# Substitutions in a nanobody directed at CbiX

The target is CbiX, a cobalamin biosynthesis protein from Sulfurimonas. The sequence used here may represent a single domain.

Target sequence: MNGYILLSHGSKVKASNDATREVLEKLRVNIENIELAFLELAEPDFEDAVKKLKTAGVSSVTVLPLFLAPGKHVREDVPHLASTCSKKYDIKIEVLDHIGANSAYAKMIEDILLSR

Starting nanobody: QGQLVESGGGLVQPGGSLRLSCADAGSNLGILYMGWYRQAPGKERELVARIYKSGITIYADFVKGRFTISRDNAKSTLYLQMNSLKPEDTAMYYCAKIEKIGDDEFKEYWGQGTRVTVSA

Here is the predicted structure of the unmutated complex.
């Protein structure tokens, strides 16, 4: 059974984190075993999300980093966290390219602009 | 309150070791994570190591197994054991704490730093 983690950087601004939580709730309508995690400044953290999915019986996890242009330490942190949690919880974790590098990102922008 | 005080910096020869300490006075709320950062003259501050509330640690690539972050919860003290020091490790080292201060509210605390100089 596959699970999913949306991975946000996190923000001091509660409204920013809440906006991301709203995206999670919209996705949950059609996607089972999906969680949101924050690298910084908010809960749940990455391990919290992995633990919750493991408890739900998930055996593999796909992580989508919600970053447009991640900095150096963010690019280093995510593989480390994924590897550590994969070993700790005996769960396969695949980290996708961040959303800003996904070919779907440009298409999404185009669709938004042209649907006015 | 929420003040962080670093110590343990100094002058050391290449290959040497130092242990940095960060005393965390007055913390009363749950910590999300703590970390060590460094800033060399003319450079941006960069992450060295971070420890999350669960104890999971992450390290910058340049550390390459030479440094170990740890936290003693009983003493409210964060440590950075630095071994096999190199001249490029010369920098001001800062401790940081991210603490929960309310429902979905967090605050950053930074120390004033401790200087590490590695030279022949």
């Amino acid at each position: 059974m596959n699970g999913y983690i949306l991975l946000s950087h996190g923000s001091k601004v509660k409204a920013s984190n809440d906006a991301t939580r709203e995206v999670l709730e919209k996705l949950r309508v059609n996607i089972e075993n999906i969680e949101l995690a924050f690298l910084e400044l908010a809960e749940p953290d990455f391990e919290d999300a992995v633990k919750k999915l493991k408890t739900a019986g998930v055996s593999s996890v796909t992580v989508l980093p919600l970053f447009l242009a991640p900095g150096k330490h963010v690019r280093e942190d995510v593989p480390h966290l994924a590897s550590t949690c994969s070993k700790k919880y005996d769960i396969k974790i695949e980290v996708l390219d961040h959303i800003g590098a996904n070919s779907a990102y440009a298409k999404m922008i185009e669709d938004i602009l042209l649907s006015r | 309150q929420g003040q962080l005080v670093e110590s343990g910096g100094g002058l050391v020869q290449p290959g040497g070791s130092l242990r940095l300490s960060c005393a965390d006075a007055g913390s009363n709320l749950g910590i999300l994570y703590m970390g060590w950062y460094r800033q060399a003259p003319g450079k941006e501050r960069e992450l060295v190591a971070r420890i999350y509330k669960s104890g999971i640690t992450i390290y910058a690539d340049f550390v390459k197994g030479r440094f170990t972050i740890s936290r003693d919860n009983a003493k409210s003290t964060l440590y950075l054991q630095m071994n096999s020091l190199k001249p490029e490790d010369t920098a001001m080292y800062y401790c940081a704490k991210i603490e929960k201060i309310g429902d979905d509210e967090f605050k950053e605390y930074w120390g004033q730093g401790t200087r590490v100089t590695v030279s022949a």

The site centers on the target loop from L39 to E43, where hydrophobic L41 and A42 lie between two glutamates. Neighboring helices supply acidic E47, D48 and D77, a packing surface around L81 and T84, and basic K14 and R21.

All structures and binding effects described here are computed rather than measured. Residues are numbered sequentially along each chain, not by an antibody scheme. Every substitution is made in the binder and judged against the template, the best design up to that point.

## Trial 1: K100T

K100T likely disfavors complex formation. In the template, this CDR3 lysine forms a salt bridge with target E43. Threonine is short and uncharged, so losing that pairing is a plausible cause, although the variant yields no reliable model of the complex.

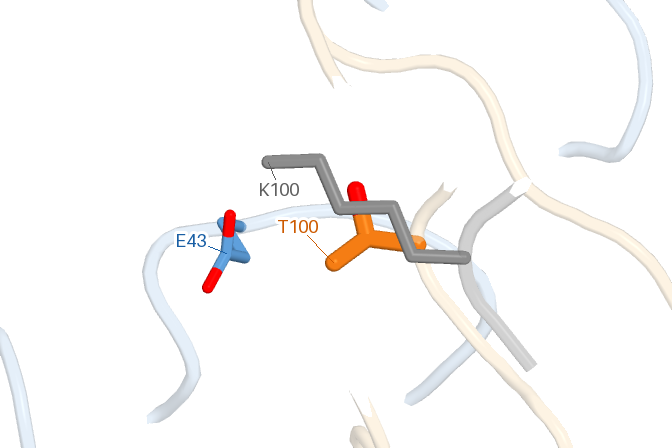
K100T is shown beside target E43, with the old side chain gray, the new one orange and the target residue blue. These views use one predicted model apiece and draw its polar contacts as dashes; the text follows the consensus of the predictions, so the two can differ.

## Trial 2: L32V and K100H

The L32V/K100H variant is predicted to lose much of its affinity. L32 in CDR1 rests against target L41 and E43, while K100 pairs with E43. Valine has less reach and histidine is mostly neutral, so either could be responsible.

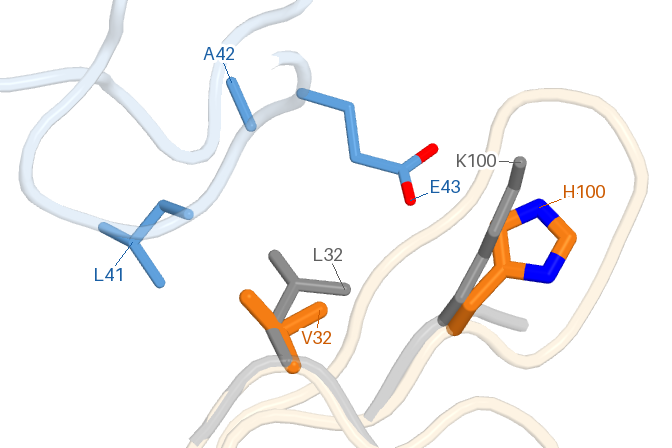
L32V and K100H are overlaid on the template's pose near target L41, A42 and E43.

## Trial 3: I58N

Predicted affinity following I58N turns out far lower. I58 in CDR2 lies against target D77, H80 and L81. Polar asparagine probably cannot reproduce the hydrocarbon packing on this helix.

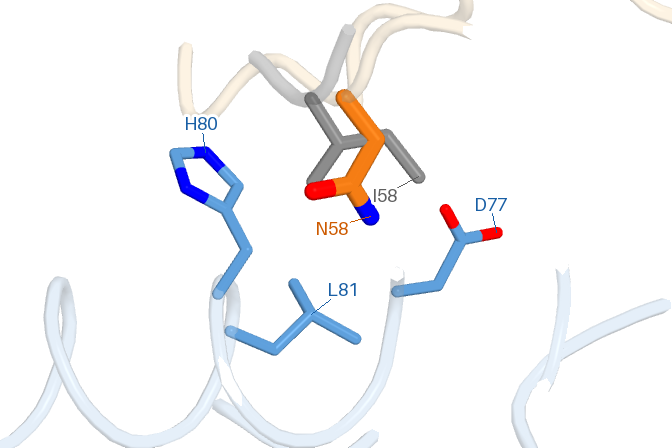
I58N is shown with target D77, H80 and L81.

## Trial 4: Y33I

When Y33I is introduced into the template, modelled binding declines sharply. The CDR1 tyrosine leans on target E40. Isoleucine branches close to the backbone and may fit poorly against this loop, but its placement is uncertain.

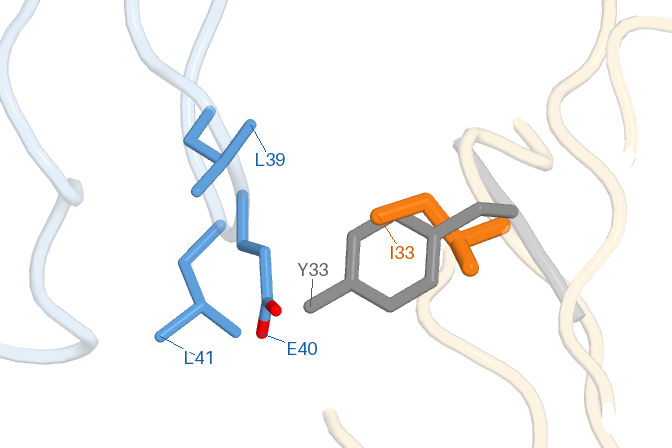
Y33I is shown with target L39, E40 and L41.

## Trial 5: S54K and D103Q

Binding is computed for the S54K/D103Q variant, and the result is a large loss relative to the template. S54 in CDR2 hydrogen-bonds to target E47, and D103 in CDR3 only grazes target K14. Lysine would seem to suit an acidic neighbor, so these contacts do not readily explain the loss.

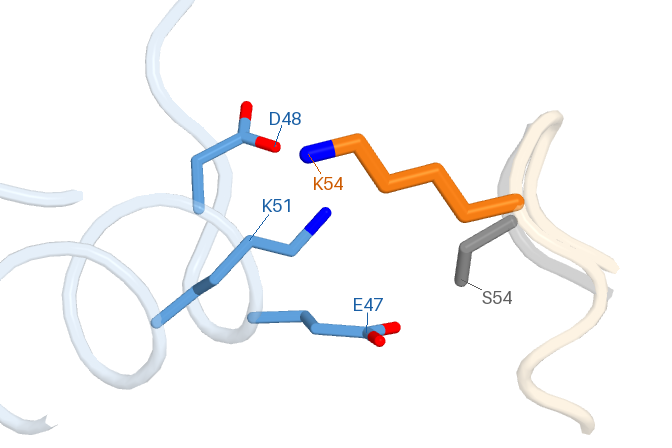
S54K is overlaid on the template's pose near target E47, D48 and K51.

## Trial 6: R50H and S54N

Together, R50H and S54N likely disfavor complex formation strongly. R50 in CDR2 forms salt bridges with target E40 and D77, which a shorter, mostly neutral histidine would struggle to keep. S54N may also disturb the hydrogen bond to target E47, and the effects cannot be separated.

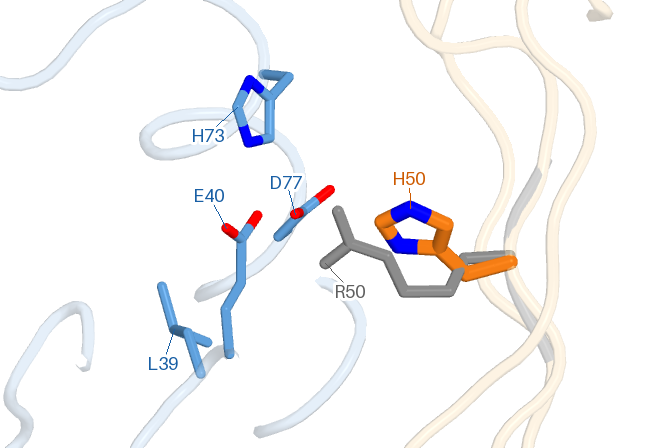
R50H is overlaid on the template's pose near target L39, E40, H73 and D77.

## Trial 7: R50K and Y59F

The R50K/Y59F variant roughly keeps its predicted affinity. Lysine preserves the salt bridge to target E40 but not to D77, while position 59 in CDR2 gives up a marginal contact with target H80. This suggests that E40 is the more important charge partner. The starting design remains the template.

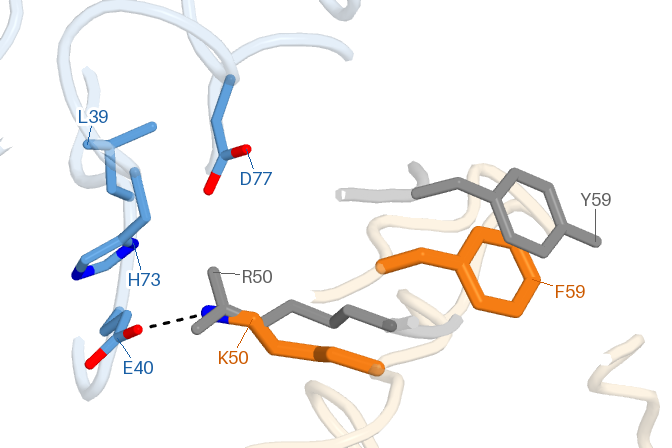
The R50K/Y59F variant is shown with target L39, E40, H73 and D77.

## Trial 8: Y33N

Computed affinity following Y33N turns out higher. Asparagine replaces packing against target E40 with a hydrogen bond to its backbone, which may account for the gain. Elsewhere, binder D104 gains a salt bridge to target K14, while binder F106 and E108 lose packing against target L41 and K12, respectively. Y33N is carried into the template.

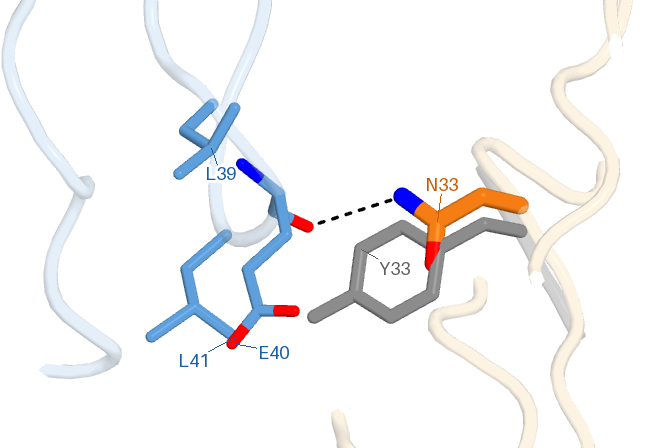
Y33N is shown with target L39, E40 and L41.

## Trial 9: L32W

When L32W enters the template, predicted binding declines steeply. The template's leucine now sits against target A42 and E43. Tryptophan may be too bulky for that space, though no dependable structure confirms a clash.

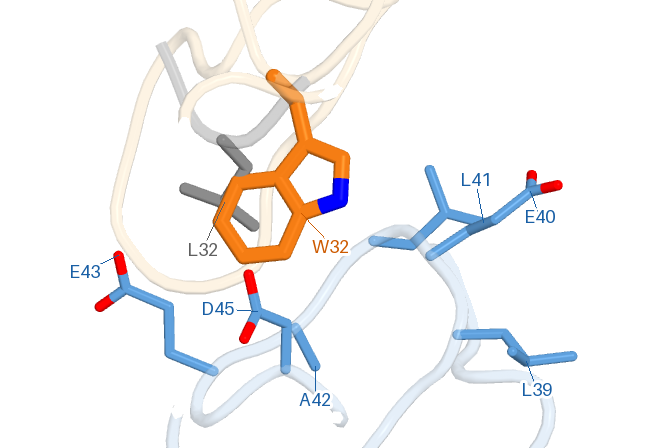
L32W is shown with target L39 through E43 and D45.

## Trial 10: D104Y

For the D104Y variant, modelled binding shows a large loss relative to the template. D104 in CDR3 forms salt bridges with target K14 and R21, close to like-charged D18. Removing its charge probably costs more in attraction than it saves in repulsion.

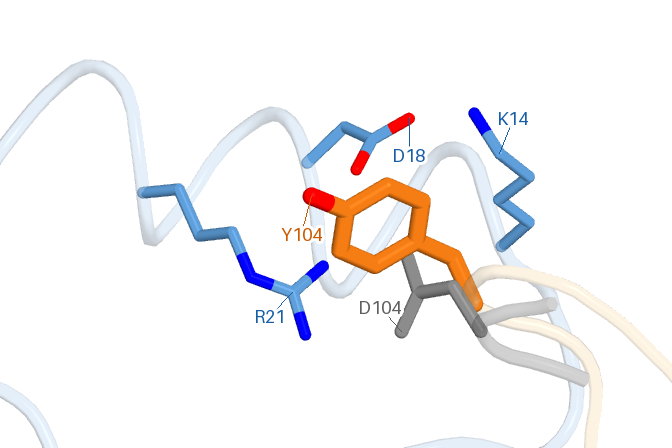
D104Y is shown with target K14, D18 and R21.

## Trial 11: L32F and K100R

L32F with K100R likely disfavors complex formation by a wide margin. Both original residues contact target E43, and L32 also meets target A42. Hydrophobicity and charge are conserved, so the larger side chains may crowd the loop, but neither is tested alone.

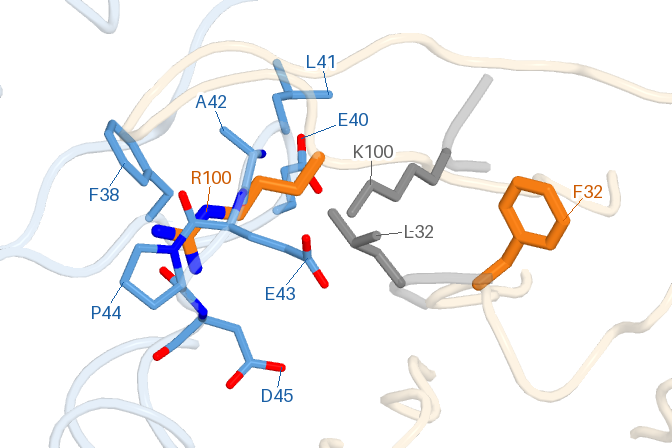
L32F and K100R are overlaid on the template's pose near target F38 and E40 through D45.

## Trial 12: S54H

The S54H variant is expected to keep about the same affinity. Histidine trades the hydrogen bond to target E47 for packing against it, apparently an even exchange. The template retains serine.

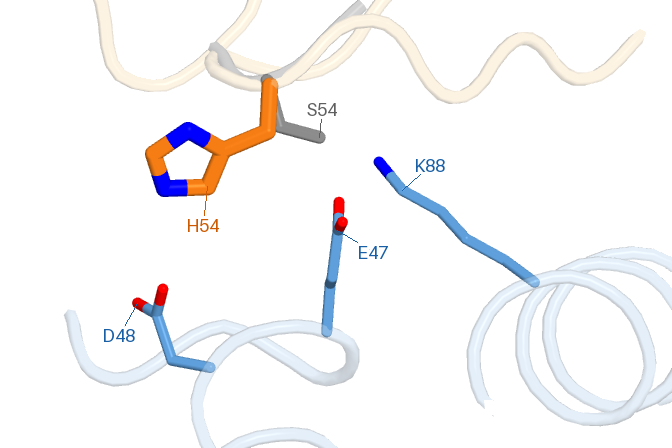
S54H is shown with target E47, D48 and K88.

## Trial 13: I56L

Predicted affinity following I56L turns out lower. I56 in CDR2 touches target E47, T84 and K88, whereas leucine keeps only T84. Since these side chains are isomers, shape probably makes the difference.

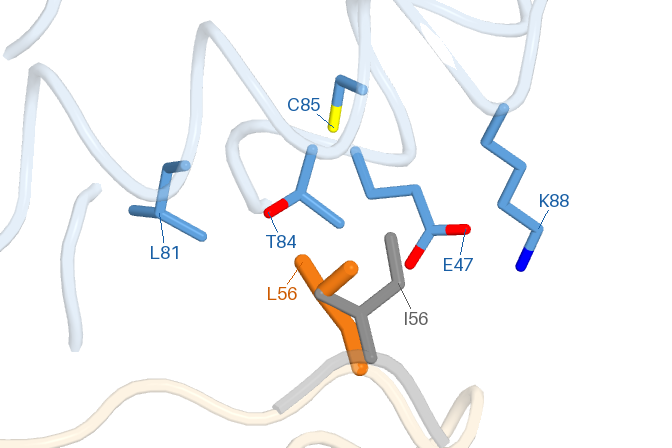
I56L is shown with target E47, L81, T84, C85 and K88.

## Trial 14: N33T

When N33T is introduced into the template, computed binding declines greatly. Threonine may be unable to reach the backbone of target E40 as asparagine does. Like isoleucine, it is beta-branched, a shape this position appears to tolerate poorly.

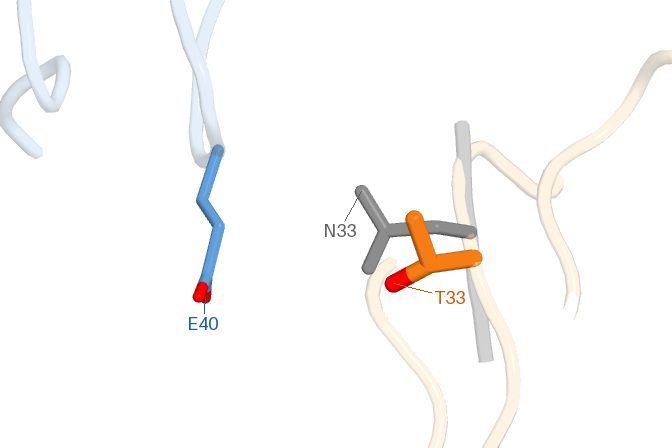
N33T is shown with target E40.

## Trial 15: S54G

Binding is modelled for the S54G variant, and the result is a gain over the template. Glycine loses the hydrogen bond to target E47 and only brushes E47 and K88, while binder D104 loses its salt bridge to target K14. The contacts do not explain the gain, though glycine may ease the CDR2 backbone. S54G joins Y33N in the template.

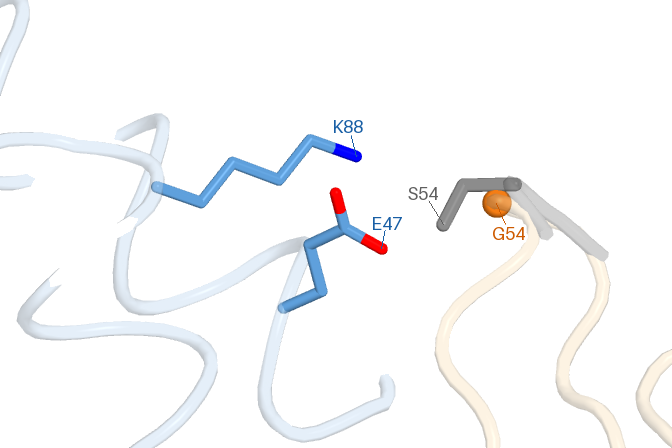
S54G is shown with target E47 and K88.

## Trial 16: N33Y and I98V

N33Y with I98V likely favors complex formation. The restored tyrosine lies against target E40, and its hydrogen bond goes to the backbone of L41 rather than E40. In CDR3, the smaller V98 maintains contact with target L41, while binder R50 loses its salt bridge to target D77.

Because asparagine outranks tyrosine in trial 8, the setting appears to matter. Valine may leave tyrosine more room, but neither substitution is isolated in this template. Both are carried forward.

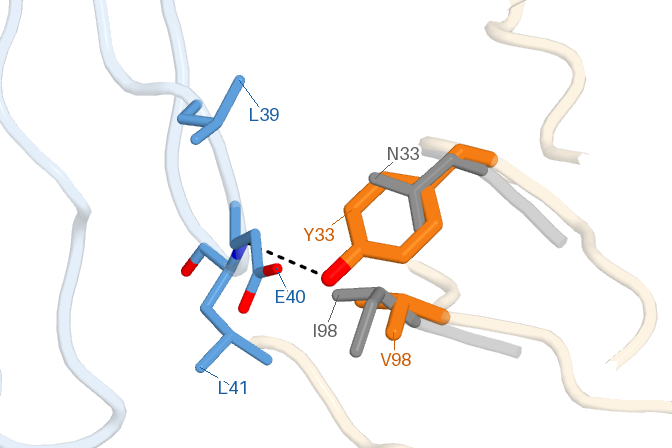
N33Y and I98V are shown with target L39, E40 and L41.

## The resulting design and what the target favors

The best design overall comes from trial 16 and differs from the start only by S54G and I98V. Its predicted binding is far better, with moderate confidence in the modelled interface.

Final sequence: QGQLVESGGGLVQPGGSLRLSCADAGSNLGILYMGWYRQAPGKERELVARIYKGGITIYADFVKGRFTISRDNAKSTLYLQMNSLKPEDTAMYYCAKVEKIGDDEFKEYWGQGTRVTVSA

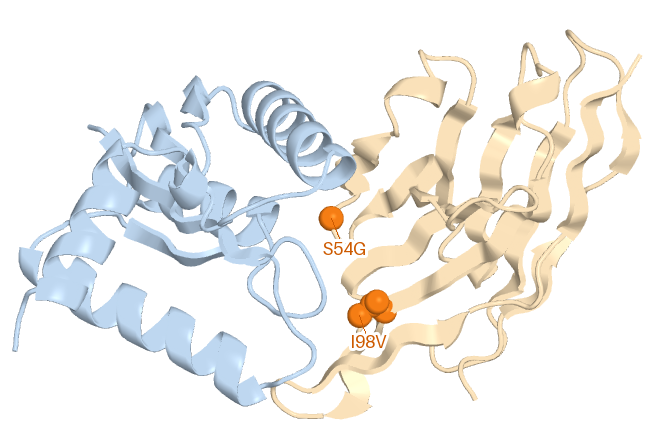
The final complex shows the target in pale blue, the binder in pale orange and the side chains that differ from the start as orange spheres.

The predictions favor a binder that covers target L41 with hydrophobic L32, V98 and F106 and lays isoleucines 56 and 58 against the target helices. Binder Y33 and Y52 hydrogen-bond to the target loop's backbone, a role that asparagine can also fill at position 33. Glycine is preferred at 54, where its backbone bonds to target K88 in the final model.

Complementary charges surround this core. Binder R50 pairs with target E40, and lysine appears acceptable there. Binder K53 and K100 meet target E43, with K53 also reaching D48. Acidic binder D104 faces target K14 and R21, and binder E108 faces target K12.

The predictions argue against removing the charge at binder positions 100 or 104, placing a bulky aromatic at 32 or a beta-branched residue at 33, and using leucine at 56 or asparagine at 58.